# Side-chain swaps in a minibinder against an HTH myb-type protein

The target is an HTH myb-type domain-containing protein from Sphingomonadales.

Target sequence: MNTETAPKEAVRKARKYCVAQKARDDRLLRCLRILEAAADEGKECPTNAYLADMLGYAAPNMASGVVSLLETMGFIKVQRGRRNRVVTIVKTGSRTAGTVTSRKPGDWTEDQDAILMDGLAEGVGFTEIGRIVHKSKHACISRFNKLAAEMGEQAI

Starting binder: MERERERRELPFDIKREGNRYIVSYSAFLEMARGYNFDPELLRAQEAIIKSNPDAAGLVLKLLLSQDGIEPEGFVYREGDYFIIEED

Structure prediction before any mutation:
Amino acid sequence: MNTETAPKEAVRKARKYCVAQKARDDRLLRCLRILEAAADEGKECPTNAYLADMLGYAAPNMASGVVSLLETMGFIKVQRGRRNRVVTIVKTGSRTAGTVTSRKPGDWTEDQDAILMDGLAEGVGFTEIGRIVHKSKHACISRFNKLAAEMGEQAI
Amino acid sequence: MERERERRELPFDIKREGNRYIVSYSAFLEMARGYNFDPELLRAQEAIIKSNPDAAGLVLKLLLSQDGIEPEGFVYREGDYFIIEED
Repeated sequence: MNTETAPKEAVRKARKYCVAQKARDDRLLRCLRILEAAADEGKECPTNAYLADMLGYAAPNMASGVVSLLETMGFIKVQRGRRNRVVTIVKTGSRTAGTVTSRKPGDWTEDQDAILMDGLAEGVGFTEIGRIVHKSKHACISRFNKLAAEMGEQAI
Repeated sequence: MERERERRELPFDIKREGNRYIVSYSAFLEMARGYNFDPELLRAQEAIIKSNPDAAGLVLKLLLSQDGIEPEGFVYREGDYFIIEED
């Protein structure tokens, strides 16, 4: 009479596989709380160098990946300029201080980056994304590789 | 730590059983909708939840954290439920 053993084994397996995921989760939670605090206090958005230090990363581009993932997951909105960014906390509407600077023609805007990353997460191809953001397929691939490298999330 | 005793730490049809929080998929979606007012961002969260059960667990932990609830355990899916198990 042992037909219920499978759920118990699945729970043990899931627990083992979640250990590495927990470490990733903890970094995302910590990053979100840092951004929330900055927004609530009306301070400028922390730099990627600061976030990398606080999250235990060796390089700022890894913190950029965490910020982008929080944005992709819908917890924050990020308005990116050439030299700064403003983060809005979706739940509260609170935002970090400052205004973004105008971008140059040919730069990737935050909307274009978001469309690229959202589209890829939903299985939209680079050719279609390129038509939407008015960039070549090659430009989209190059931009994705750069953004993905900045996420630095080999451990996800 | 346990400052929310009077609030009954079950704001979204979350059940507590011993060292586990149990969240139905429908309660999870209602919670996500309650925290996201932007239709595009809500759609992105739902797409992640549907496509990757492990990412759904992360979304759940992030939503709870924004409500001041920080489960310390790990999250896994069991059928139509998400289980958060404290260590």

Every structure and effect here comes from a model's prediction of the interface, not from measurement.

## Helix 4 and the binder's tail

Q: Is the Q66->M mutant predicted to be less sticky toward the target?

A: Yes, less sticky by prediction, so the starting design remains the incumbent, the best so far. In binder helix 4, Q66 rests against target L32, F75 and K91 and hydrogen-bonds to target E36 and the K91 backbone. The mutant cannot be placed reliably, perhaps because methionine cannot donate a hydrogen bond to E36.

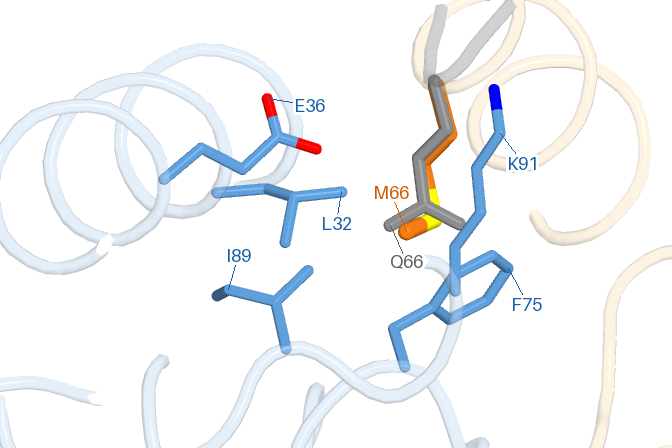
Q66->M overlaid on the earlier pose, with the old side chain gray, the new one orange and target L32, E36, F75 and K91 blue. Only one of the repeated predictions is pictured each time, with dashes for its possible hydrogen bonds; the discussion ignores those that don't recur across predictions.

Q: Would D87->N strengthen the binder's modelled grip?

A: No, predicted binding stays roughly where it was, and D87 remains. Neither residue makes lasting contact with the target from the binder's tail, so this charge probably matters little.

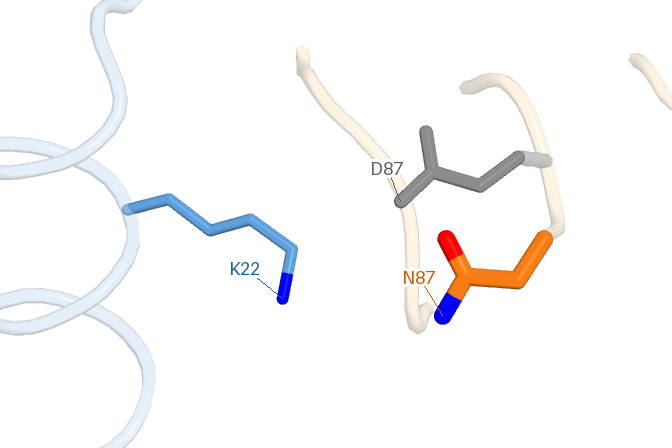
D87->N, with target K22.

## Around target V90 and K91

Q: In what direction, if any, would Y35->N move predicted binding?

A: Upward, and this mutant becomes the incumbent. Both side chains lie against target K91 from binder helix 2, but binder N36 now also meets target V90. The smaller residue may let the adjoining loop settle closer.

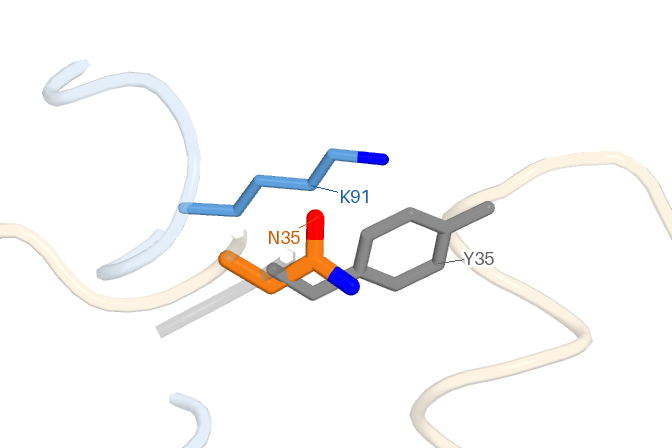
Y35->N, with target K91.

Q: What happens to computed binding in the F37->Y mutant?

A: It likely stays put, and the swap is dropped. Binder loop residue F37 only grazes target V90 and K91. Tyrosine leans more fully on K91, apparently to little benefit.

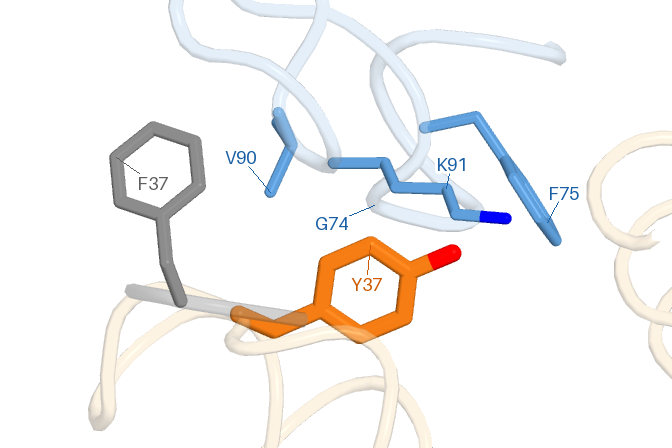
F37->Y overlaid on the mutant's pose, with target G74, F75, V90 and K91.

Q: Is the L41->A mutant expected to be a stronger binder?

A: Yes, stronger in the model, and it becomes the incumbent. In binder helix 3, L41 touches target K77 and V90. Alanine keeps V90 and trades K77 for target G74, while binder I48 gains contact with target M73. A short side chain plausibly lets the helix approach the glycine.

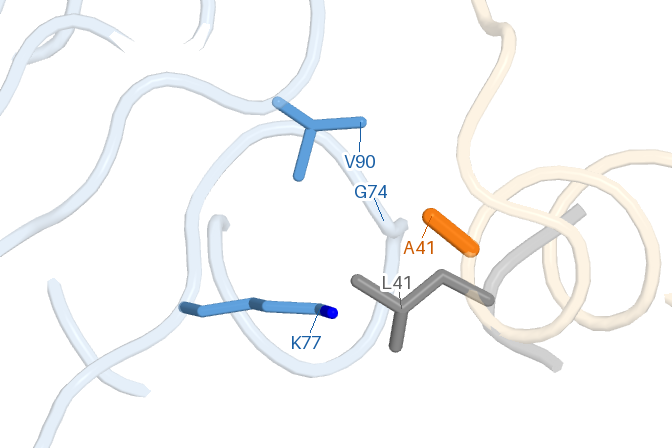
L41->A, with target G74, K77 and V90.

## Along the target helix from R24 to E36

Q: Relative to the incumbent, would S65->E be expected to raise or lower binding?

A: Lower it, most likely, so S65 stays. This helix 4 serine just brushes target L29 and R33. Glutamate reaches both and forms a salt bridge with R33, but sits near the negative target E36, and binder L62 loses target L28. Repulsion and disturbed packing may outweigh the new bridge.

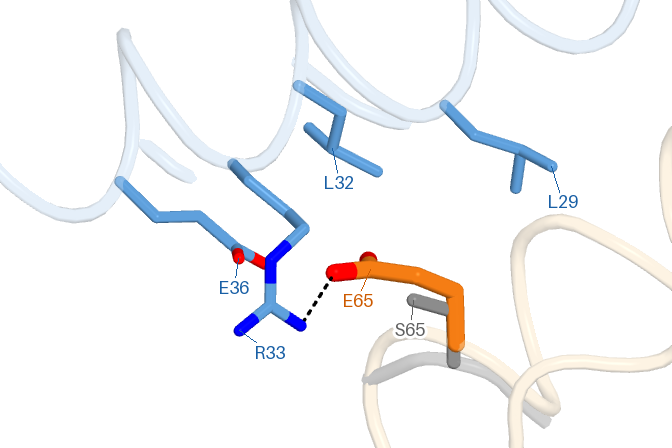
S65->E, with target L29, L32, R33 and E36.

Q: With N36->T, L58->S, D67->N and G68->R together, is the binder predicted to become less sticky?

A: No, it is predicted to become stickier, and all four swaps enter the incumbent. In binder helix 4, L58 lies against target D25, L28 and M73. Serine keeps M73 and hydrogen-bonds to target R24 and D25, which may suit this charged spot better than a greasy side chain does.

In the binder's loops, T36 only skims target G74 and V90, where N36 rested on V90. Binder N67 gives up a salt bridge to target K91, and position 68 has no stable target contact either way. Binder F74 gains target C18 but loses A14, and binder L62 loses target M73. No single swap can take the credit.

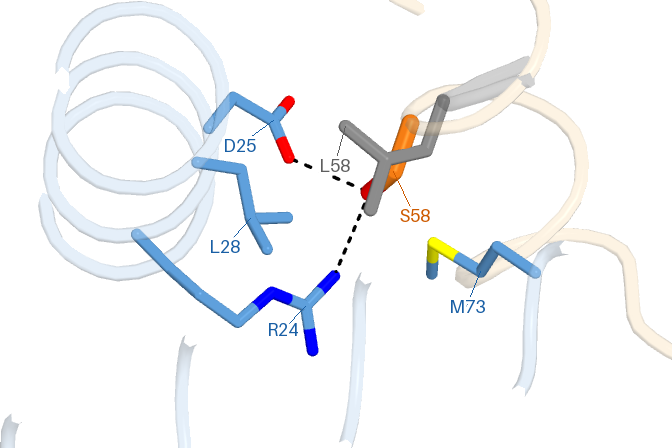
L58->S, with target R24, D25, L28 and M73.

## The patch around target M73 and F75

Q: Would N35->Y, T36->N, A41->L and Q45->F together strengthen the modelled grip?

A: No, they greatly weaken the predicted grip, and the incumbent stands. Three swaps restore starting residues: binder Y35 contacts target F75, V90 and K91, trading a hydrogen bond with K91 for one with the F75 backbone. Binder N36 meets target K91, and binder L41 keeps target G74 but loses V90.

In binder helix 3, phenylalanine cannot reproduce the hydrogen bonds from Q45 to the backbone of target M73 and G74. Binder I48 and S58 also lose target M73, although binder F37 and F74 gain contacts. Added bulk and lost hydrogen bonds may both contribute.

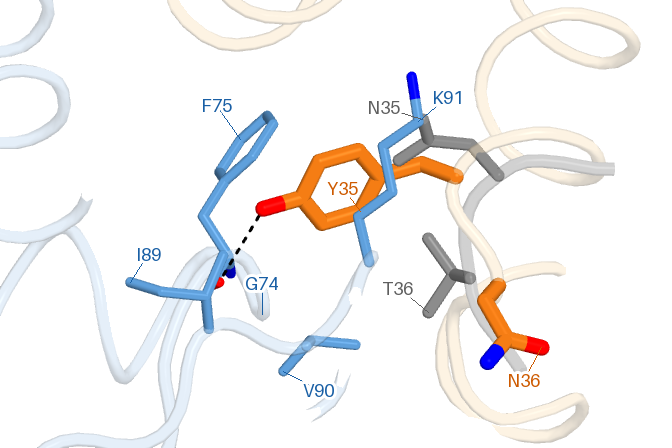
N35->Y and T36->N, with target G74, F75, V90 and K91.

Q: In what direction, if any, would F37->D, D38->E, S58->N and L63->F move predicted binding?

A: Sharply downward, and none is kept. Binder loop residues D37 and E38 make no lasting target contact, so the salt bridge from D38 to target K77 disappears. Binder N58 touches target R24 and D25 without serine's hydrogen bonds, and binder F63 reaches target M73 as well as F75. The binder shifts, its N35 leaving target K91 for the M73 backbone. The lost polar pairings may matter, but the swaps cannot be judged separately.

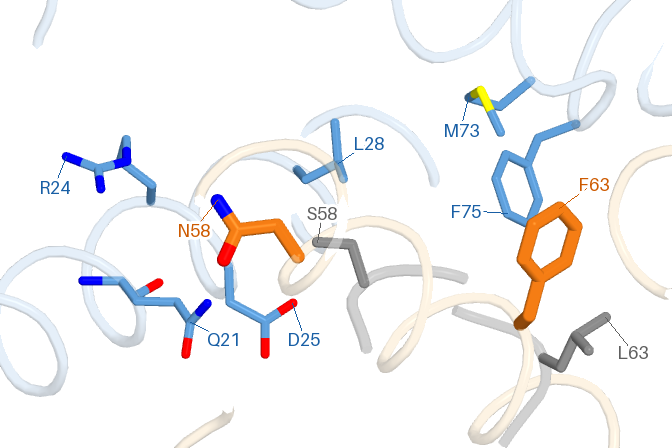
S58->N and L63->F, with target R24, D25, M73 and F75.

Q: What happens to computed binding when Q66->M is made in the present incumbent?

A: It likely goes down a long way, so Q66 stays. Methionine still touches target F75 and K91 but loses target L32 and the hydrogen bonds to E36 and K91. Binder N35, Q45 and L62 lose contacts too. Both tests of this swap suggest that glutamine's polar tip helps seat helix 4.

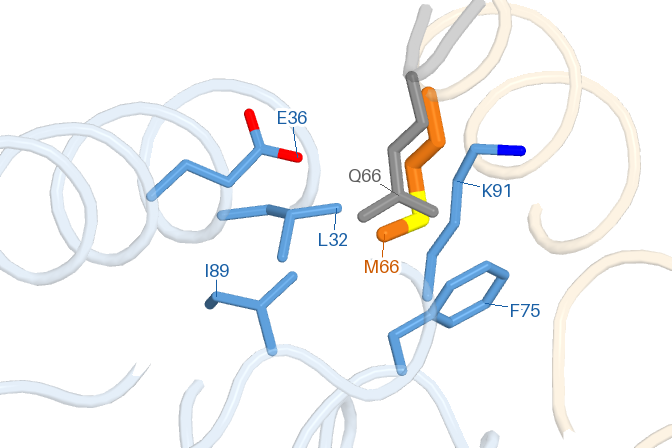
Q66->M, with target L32, E36, F75 and K91.

Q: Is the L62->V mutant expected to be a stronger binder?

A: No, it is predicted to be weaker and is set aside. From binder helix 4, L62 reaches into a hydrophobic cluster of target L28, L29, L32, L70 and F75. Valine retains only L29 and F75 and is probably too short to fill the space. A new contact between binder Q45 and target F75 does not compensate.

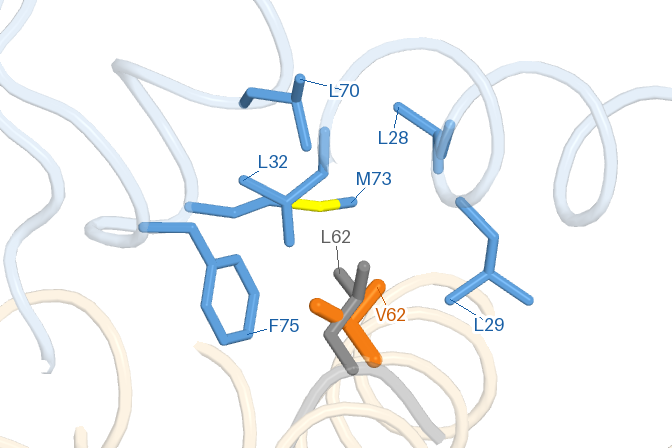
L62->V, with target L28, L29, L32, L70 and F75.

## Binder strand 3 and the edge by target G74 and K77

Q: Compared with the incumbent, would E78->D be expected to raise or lower binding?

A: Lower it, most likely, so E78 stays. Neither residue holds a steady contact with the target from binder strand 3, and the contacts do not explain this result.

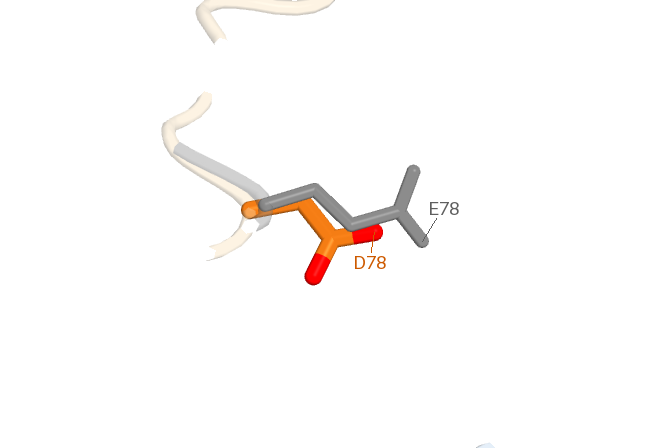
E78->D overlaid on the mutant's pose, with no target residue near enough to draw.

Q: Is the D38->S mutant predicted to be less sticky?

A: Yes, less sticky in the model, and the incumbent holds. Binder loop residue D38 lies against target K77 and forms a salt bridge with it, whereas neutral serine only grazes target K77 and V90. Binder F37 gains contact with target K91, but binder N35 loses its hydrogen bond there. The charge pair probably steadies this loop.

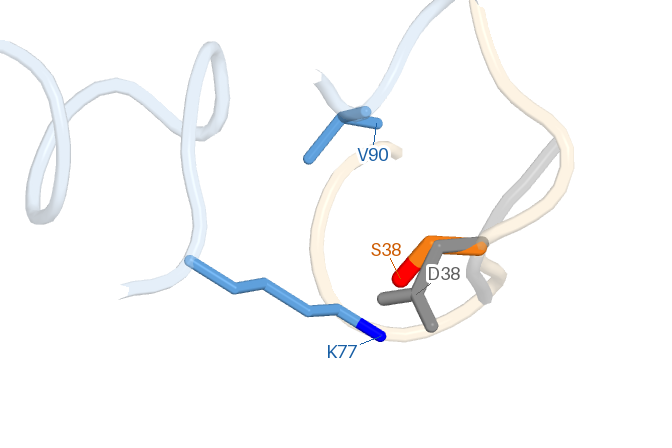
D38->S, with target K77 and V90.

Q: Would Q45->I, L63->A, S65->M and V75->I together strengthen the modelled grip?

A: No, they weaken the predicted grip severely, and all are dropped. In the incumbent, Q45 hydrogen-bonds to the target backbone, L63 rests on target F75, S65 hydrogen-bonds to target R33, and V75 in strand 3 skims target Q21. The mutant has no trustworthy placement, so its contacts are unknown. Removing polar groups while shrinking a hydrophobic side chain is a plausible cause.

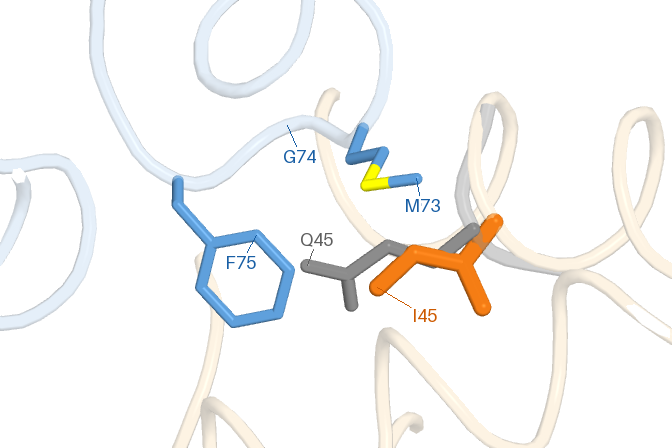
Q45->I overlaid on the earlier pose, with target M73, G74 and F75.

Q: In what direction, if any, would T36->W, F37->W, Q45->S and G73->W move predicted binding?

A: Steeply downward, leaving the incumbent unchanged. Of the binder's new loop tryptophans, W36 brushes target V90, W37 settles against it, and W73 loses glycine's faint contact with target K22. Binder S45 bonds to the backbone of target M73 but no longer G74. Binder I48 and S65 gain contacts, but binder N35 loses target K91 and binder A41 loses target V90. The large rings may crowd this edge, though no swap is tested alone.

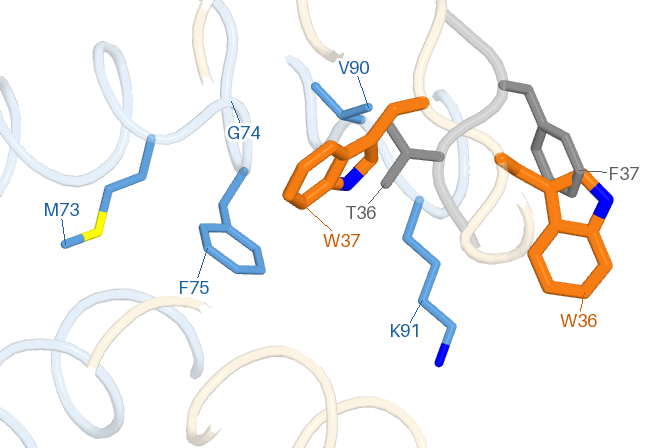
T36->W and F37->W, with target M73, G74, F75, V90 and K91.

## The whole interface

The best design carries Y35->N, N36->T, L41->A, L58->S, D67->N and G68->R. It is predicted to bind far better than the start, and its interface is modelled with confidence.

Final binder: MERERERRELPFDIKREGNRYIVSYSAFLEMARGNTFDPEALRAQEAIIKSNPDAAGSVLKLLLSQNRIEPEGFVYREGDYFIIEED

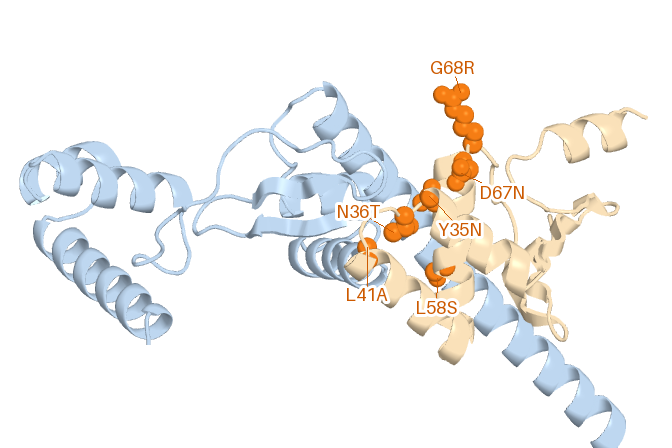
The final complex, with the target pale blue, the binder pale orange and side chains that differ from the start as orange spheres.

The predictions favor a hydrophobic center on binder helix 4. Leucine at 62 reaches the target's leucine cluster and F75, while binder V59 and L63, with I48 from helix 3, cover the patch at target M73 and F75.

Around that center, they favor well-matched polar side chains: glutamine at 66 for target E36, aspartate at 38 for target K77, and serine at 65 beside target R33. Glutamine at 45 for the target backbone and serine at 58 for target R24 and D25 also look useful, although their evidence comes only from combined swaps. Near target G74, V90 and K91, smaller residues fare better, namely asparagine at 35 and alanine at 41.

The predictions argue against shortening binder L62, putting methionine at 66, removing the charge at 38, or placing an acid at 65 near target E36. Less certainly, they also disfavor loading the binder loop beside target V90 with bulky rings.